# Designing a minibinder against a glyoxalase-family protein

The target is glyoxalase/bleomycin resistance protein/dioxygenase.

Target sequence: MPADRGPPREAPGFRLHHVQLAIPPGGEAAASAFYEGLLGLAPLPKPAHLATRGGLWYSLGPNELHLGVEVGFRPATKAHPAFLVGDLEGLRRRLDEAGSRTYEDAPLPGYRRFYALDPFGNRLEFLTADSV

Starting binder sequence: KKKKMTKKRKAKKKFLKATIAALKAAIKNGFPQAPELLKYYQKKYKKFIDDGDDDDDDDDDDDERRRQ

The two are predicted to dock like this:
């Protein structure tokens, strides 16, 4: 049975740097209200030569979330990032009260989690470990 | 009657209004799901107004003087 968790598996030498989601042209104000205003992510400055493309960057601790403007944008129906959060229920309540769509899917053993859609239909997952 | 919205309610209003505005613009840019999302957030905004606007005091301080 899976009671034994031995030493951590060897990492293949990759580290996540950032994840990029797409947003439609003109979506920056709504994105800011959601990612910064509701999720509380801290914005990061973009290099000047990239800032003219629109879009927004946010801190995720050692990593980053990038929102890139995509002409012809369509949200993926299954692909999504997942975020570890400290206060899962507080976040869900905040999103629900703001009118964001939240929902559940099949359980992930060892975690509590929920999904949400950003303003443009991007699927997001939020989770925390059961023993927190 | 007071025209006081809590900080949390103000943030919700701004989120819904910004989202609705962005989705209206996105329709012009050919985002195929924008009409469905717009309908969803417009319904949420109407309920938001109905729930908090039983007193209808959103803009009694700054209305009328300019019609635009």
């Amino acid at each position: 049975m899976p009671a034994d968790r031995g030493p951590p598996r060897e990492a293949p030498g990759f580290r996540l740097h950032h994840v990029q989601l797409a947003i439609p042209p003109g979506g920056e104000a709504a994105a800011s209200a959601f990612y910064e205003g509701l999720l509380g992510l801290a914005p990061l400055p973009k290099p000047a030569h990239l800032a003219t493309r629109g879009g927004l960057w946010y801190s995720l601790g050692p990593n980053e979330l990038h929102l890139g403007v995509e002409v012809g944008f369509r949200p993926a129906t299954k692909a999504h990032p997942a975020f570890l959060v400290g206060d899962l229920e507080g976040l869900r309540r905040r999103l629900d009260e703001a009118g964001s769509r939240t929902y559940e899917d099949a359980p992930l053993p060892g975690y509590r989690r929920f999904y949400a859609l950003d303003p443009f239909g991007n699927r997001l997952e939020f989770l925390t470990a059961d023993s927190v | 009657k007071k025209k006081k919205m809590t900080k949390k309610r103000k943030a919700k209003k701004k989120f819904l209004k910004a989202t609705i505005a962005a989705l209206k613009a996105a329709i012009k840019n050919g985002f195929p799901q924008a009409p469905e999302l717009l309908k969803y957030y417009q319904k949420k905004y109407k309920k938001f107004i109905d729930d908090g606007d039983d007193d209808d005091d959103d803009d009694d301080d700054d209305d009328e003087r300019r019609r635009q």

Every structure and every effect on binding described here is computed rather than measured.

## Step 1: N29Y + Y40D

Would the binder mutations N29Y + Y40D make it bind any differently from the parent sequence, the best design so far?

Result: Yes, it is predicted to bind more weakly. Helix 1 gains an aromatic ring, while helix 2 trades one for an acid. Neither this variant nor the starting design docks convincingly, so contacts cannot explain the difference. The starting design remains the parent sequence.

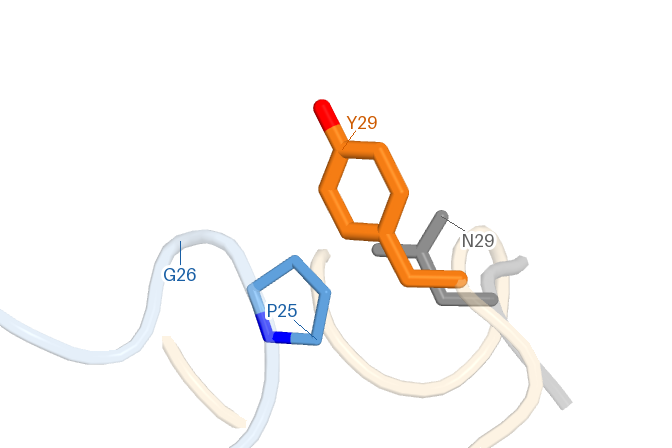
N29Y is shown near target P25 and G26, with the old side chain gray, the new one orange and target residues blue. Each close-up shows one of several predicted models, with close polar atoms joined by dashes; the text counts only contacts that most of the models share.

## Step 2: A22Q

Does A22Q leave the target bound more firmly than the parent sequence does?

Result: No, less firmly, according to the prediction. A small methyl group on helix 1 becomes a longer, polar side chain. With no reliable placement before or after, the cause stays open, and the binder keeps A22.

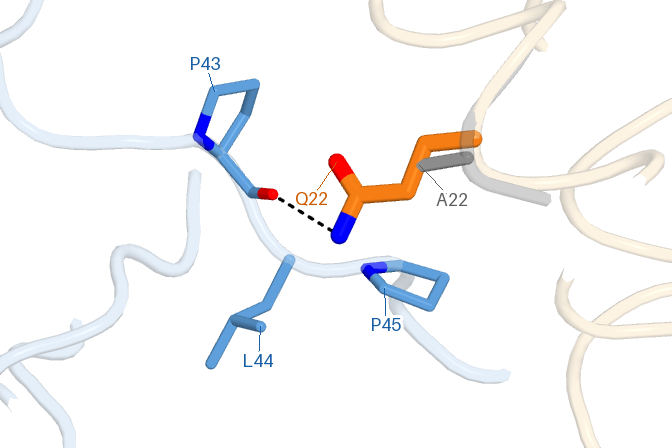
A22Q appears with target P43, L44 and P45, the old binder overlaid on the new pose.

## Step 3: N29D

Is the N29D variant better, worse or the same as the parent sequence for binding the target?

Result: Better, as modelled. The binder now takes up a definite position, with D29 of helix 1 resting against target P25. Aspartate is about the size of asparagine, so its negative charge may be what matters, although it shows no salt bridge. N29D is carried forward.

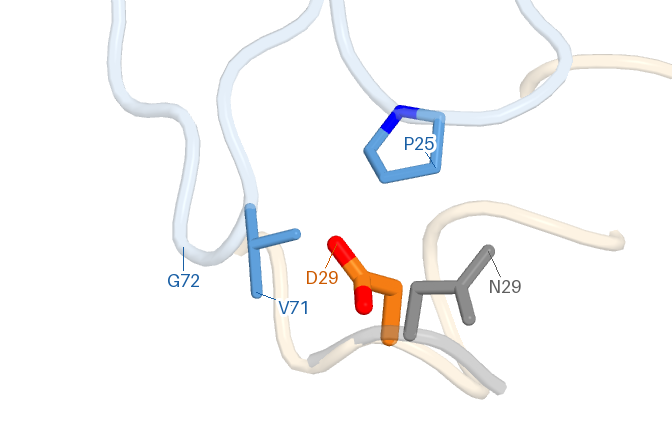
N29D is shown with target P25, V71 and G72.

## Step 4: A18Y

Does A18Y compromise binding?

Result: Yes, predicted binding suffers badly. Binder A18, on helix 1, nestles against A29 and A30 of a target helix, and with tyrosine there the complex becomes uncertain. Alanines let helices approach closely, so there is probably no room for a ring. The mutation is dropped.

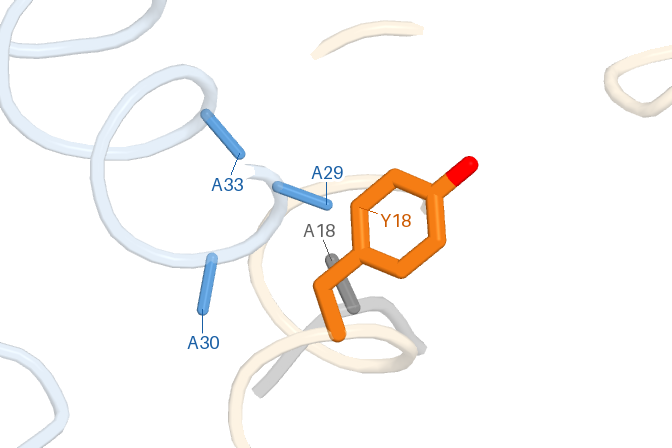
A18Y is shown beside target A29, A30 and A33.

## Step 5: F31M + Y41K

What consequence does F31M + Y41K have for binding?

Result: Computed binding becomes much weaker. In the parent sequence, loop residue F31 lies against target F73, P75 and F120, while Y41 on helix 2 grazes target G99 to R101 and L117 to P119. The variant gives up both rings, adds a positive charge and has no dependable placement. This step alone cannot assign the blame, and the pair is discarded.

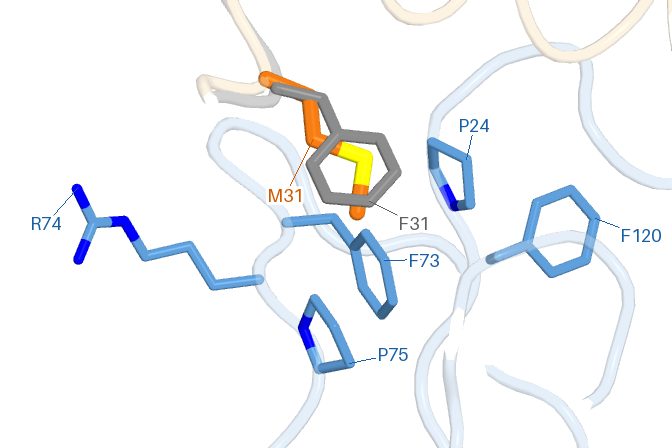
F31M is overlaid on the earlier pose, near target F73, P75 and F120.

## Step 6: L23Y + F31M

Does L23Y + F31M turn this into a better or a worse binder?

Result: A far worse binder is predicted. L23 on binder helix 1 only brushes target P119, next to the target F120 that binder F31 touches. The variant no longer docks clearly. Tyrosine might crowd that corner, but its effect is entangled with that of methionine. The parent sequence stands.

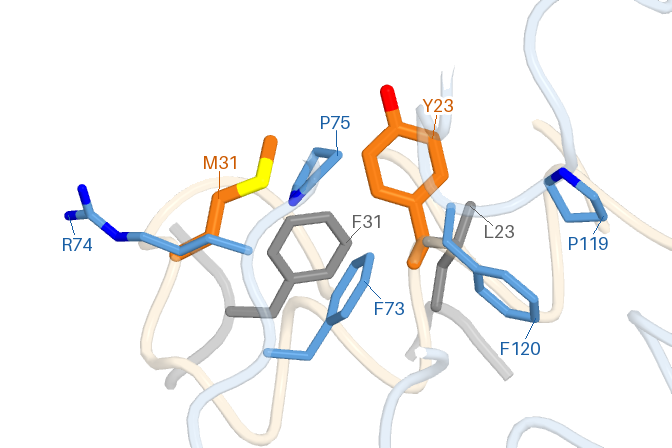
L23Y + F31M is overlaid on the earlier pose, with target F73, P75, P119 and F120.

## Step 7: K8Y

Would K8Y leave the binder holding the target any differently?

Result: Yes, the modelled hold is weaker. K8 on binder helix 1 forms a salt bridge with target E97. Tyrosine instead leans on target R94 and hydrogen-bonds to it, and binder Y40 gains contact with target G99. The new contacts apparently fail to repay the lost charge pair, so K8 stays.

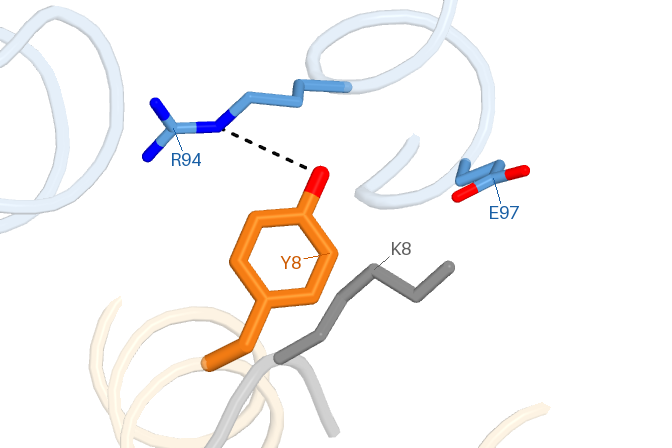
K8Y is shown with target R94 and E97.

## Step 8: A18W

Is the target bound more firmly with A18W than with the parent sequence?

Result: No, it is expected to be bound far less firmly. The close fit of binder A18 against target A29 and A30 gives way to an ill-defined complex. Tryptophan and tyrosine fare alike here, which supports the inference that the space is too tight for large rings. Alanine remains.

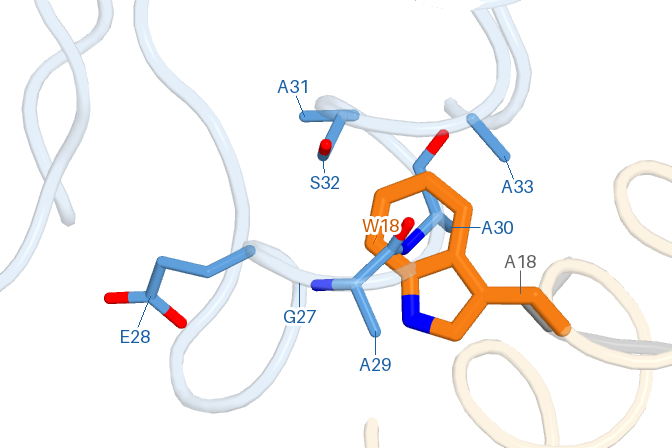
A18W is superimposed on the earlier pose, alongside target G27 through A33.

## Step 9: K12L + Q33A

For binding the target, is K12L + Q33A better, worse or the same?

Result: Much worse, by prediction. K12 on binder helix 1 lies along target E97 and A98 and hydrogen-bonds to the E97 backbone, while Q33 on helix 2 touches target P75. The variant cannot be placed reliably. Losing polar groups or reach at either position could be responsible, and neither mutation is kept.

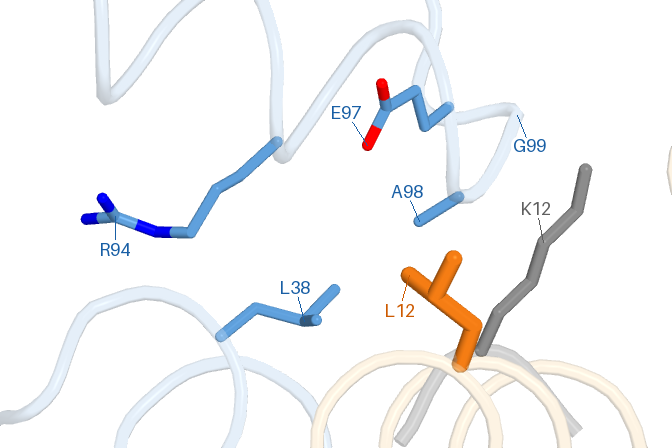
K12L is shown among target L38, R94, E97 and A98.

## Step 10: K12R

Does K12R compromise binding?

Result: It doesn't; it strengthens predicted binding. Binder R12 still lies against target E97 and A98, although the backbone hydrogen bond is gone. Arginine keeps a long, positive side chain beside an acidic residue, which plausibly suits the site, but the contacts do not explain its advantage over lysine. K12R joins N29D in the parent sequence.

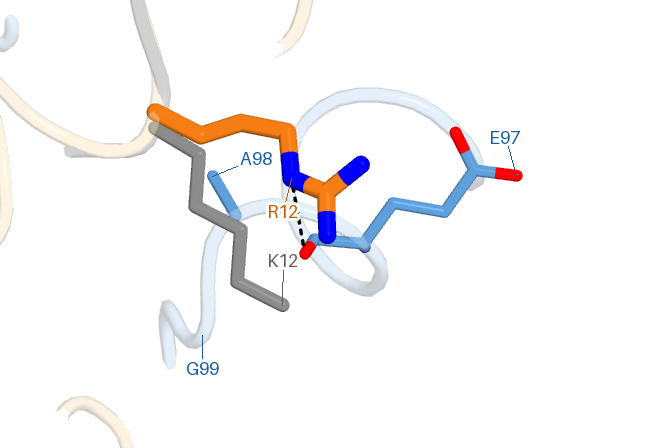
K12R is shown with target E97, A98 and G99.

## Step 11: K14E + Y41H

What does K14E + Y41H do to binding?

Result: Modelled binding becomes far weaker. K14 on binder helix 1 just reaches target A33, and binder Y41 skims target G99, S100 and L117 to P119. With a reversed charge at one site and a smaller ring at the other, no convincing complex forms. Either mutation could be the cause, and both are dropped.

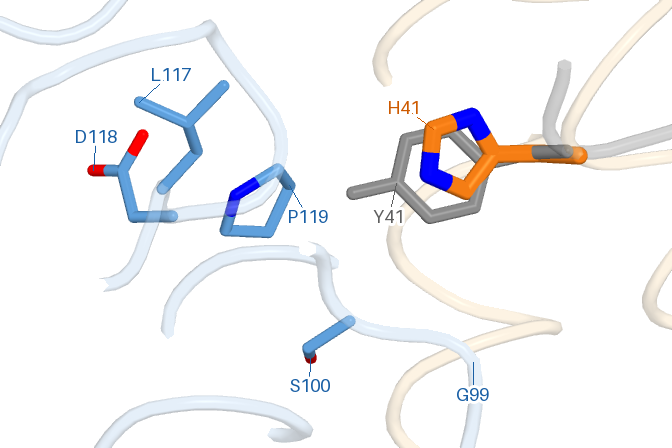
Y41H is overlaid on the earlier pose, with target G99, S100 and L117 to P119.

## Step 12: L23F

Would you judge that L23F makes a better or a worse binder?

Result: A much worse one, as computed. Binder L23 makes only glancing contact with target P119, yet phenylalanine leaves the docking unresolved. A rigid ring may fit poorly where leucine fits, whether against the target or within the binder itself. L23 is retained.

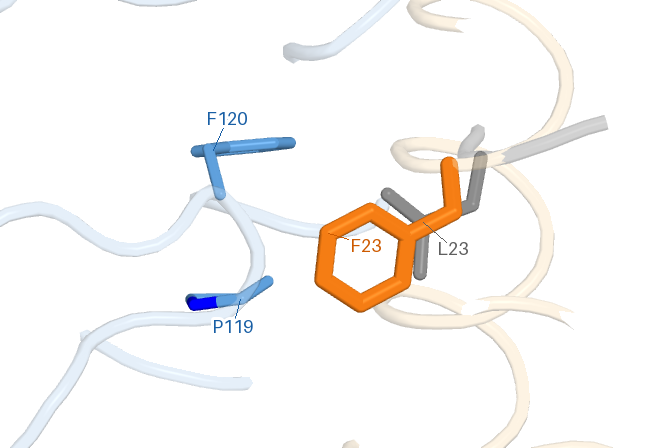
L23F is superimposed on the earlier pose, beside target P119 and F120.

## Step 13: F15H

Would F15H make the binder bind any differently from the parent sequence?

Result: Yes, far more weakly in the prediction. F15 on binder helix 1 sits against target F34, L38 and A98, a hydrophobic patch. Histidine is smaller and more polar, probably a poor match for that surface, and the variant finds no clear position. It is set aside.

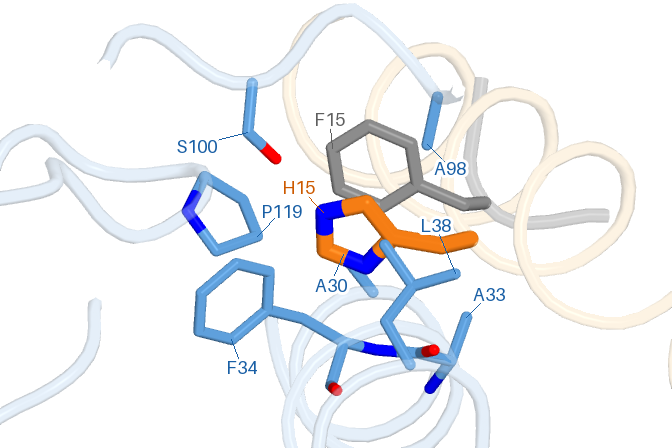
F15H is overlaid on the earlier pose, near target F34, L38 and A98.

## Step 14: F15L

Does F15L leave the target held more firmly than before?

Result: No, the predicted hold is much less firm. Leucine is hydrophobic, yet it too fails to support a well-defined complex at target F34, L38 and A98. Taken with histidine, this suggests that the patch needs the size and flat shape of phenylalanine as well as its nonpolar character. The binder keeps F15.

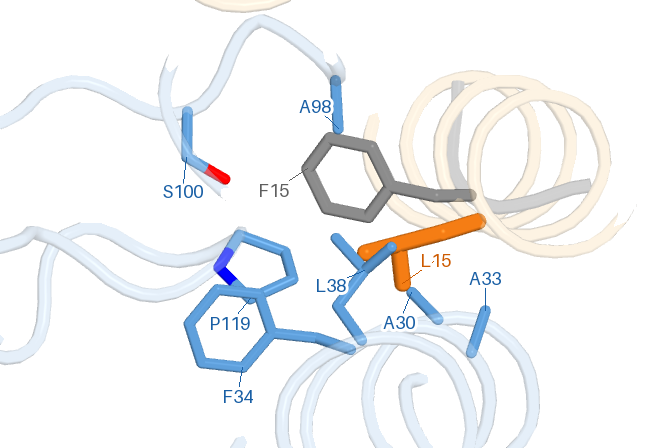
F15L is overlaid on the earlier pose, facing target F34, L38 and A98.

## Step 15: L23T

Is L23T better, worse or the same as the parent sequence?

Result: Far worse for computed binding. Threonine is shorter, polar and less favorable in a helix, and the binder's placement becomes uncertain. Both larger and smaller replacements now fare badly, which the faint contact with target P119 hardly explains. Binder L23 may help hold the fold in shape, and it stays.

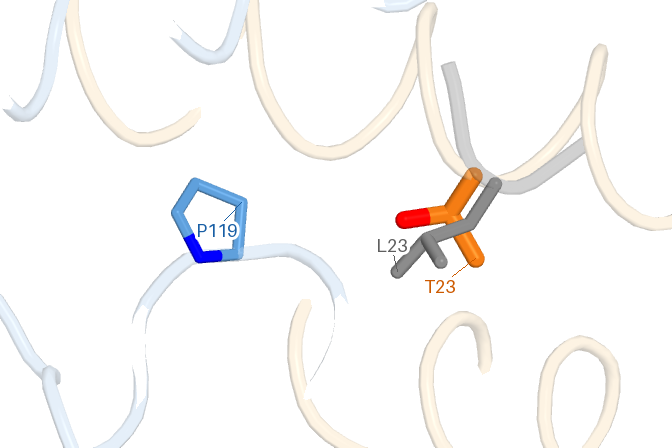
L23T is superimposed on the earlier pose, next to target P119.

## Step 16: F31M

Does F31M on its own compromise binding?

Result: No, it is predicted to strengthen it. Binder M31 touches the same target residues as phenylalanine, F73, P75 and F120, and its flexible chain perhaps adapts to them better. Suspicion for steps 5 and 6 now falls on Y41K and L23Y, although the parent sequence has since gained K12R. F31M is carried forward.

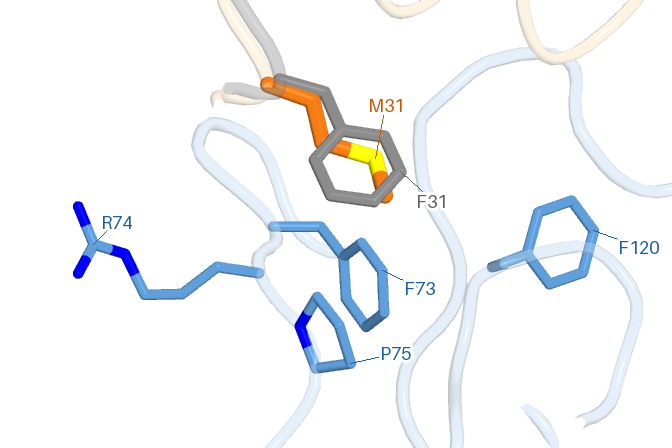
F31M is shown with target F73, R74, P75 and F120.

## Step 17: A11I + Q33E

What consequence does A11I + Q33E have for binding to the target?

Result: Predicted binding becomes stronger. On binder helix 1, A11 scarcely reaches target G37 and L38, whereas I11 settles against G37. On helix 2, E33 keeps the contact with target P75 and adds packing and a salt bridge with target R74. Elsewhere, binder F15 gains target A33, and binder M31 loses target F120.

Fuller packing and the new charge pair are both plausible contributors, but neither mutation is tested alone. Both enter the parent sequence.

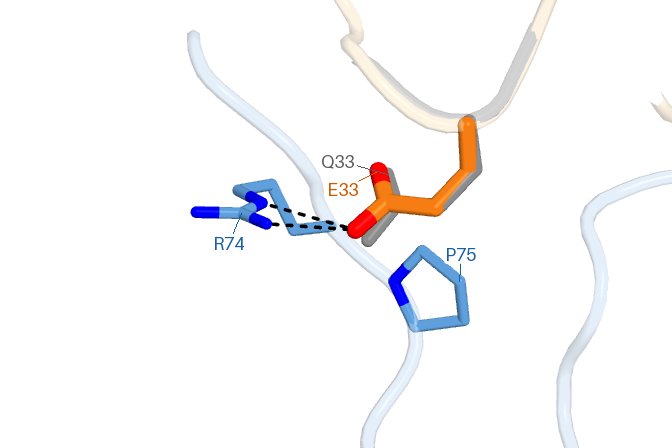
Q33E is shown with target R74 and P75.

## Step 18: D56N

Does D56N turn this into a better or a worse binder?

Result: Neither; modelled binding stays comparable. Position 56 lies on binder helix 3, where neither aspartate nor asparagine makes lasting contact with the target, so the charge probably matters little. The mutation is not adopted.

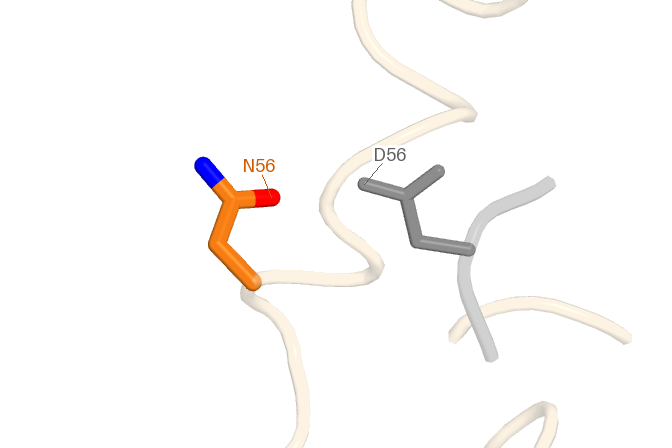
D56N is shown with the old binder overlaid on the new pose and no target residue near enough to draw.

## What the target wants from a binder

The best design carries A11I + K12R + N29D + F31M + Q33E. It is predicted to bind far better than the starting design, through a confidently modelled interface.

Final binder sequence: KKKKMTKKRKIRKKFLKATIAALKAAIKDGMPEAPELLKYYQKKYKKFIDDGDDDDDDDDDDDERRRQ

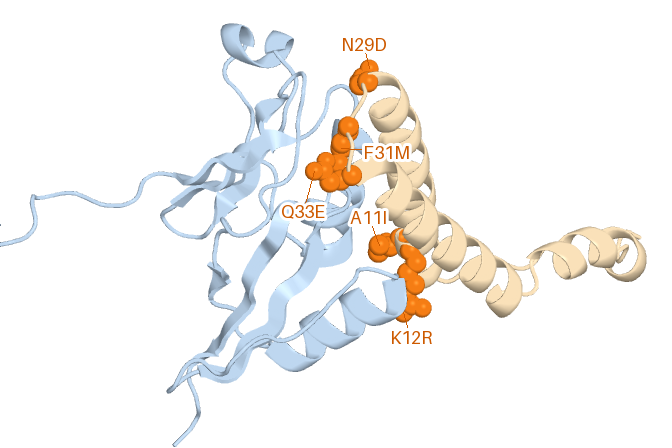
The final complex shows the target in pale blue and the binder in pale orange, with mutated side chains as orange spheres.

On binder helix 1, the predictions favor phenylalanine at 15 for the hydrophobic patch around target F34, L38 and A98, and a small alanine at 18 against target A29 and A30. They favor positive side chains at binder 8 and 12 near target E97, with which R12 forms a salt bridge in the final model. Binder I11 and T19 extend this face to target G37 and P119, respectively.

Around the binder's loop, they favor aspartate at 29, though it is not among the final contacts, and flexible methionine at 31 against target F73 and P75. Binder P32 and E33 meet target R74, with the acid at 33 supported only together with I11. Along helix 2, binder L37 covers target F120, binder Y40 hydrogen-bonds to the backbone of target G99 and leans on target R101, and binder K44 also touches that glycine.

The predictions argue against large rings at binder 18, histidine or leucine at 15, tyrosine at 8, and replacing L23. Changing binder Y41 also looks risky, though that evidence comes only from paired mutations. Against this target, a residue that makes little contact is not necessarily free to change.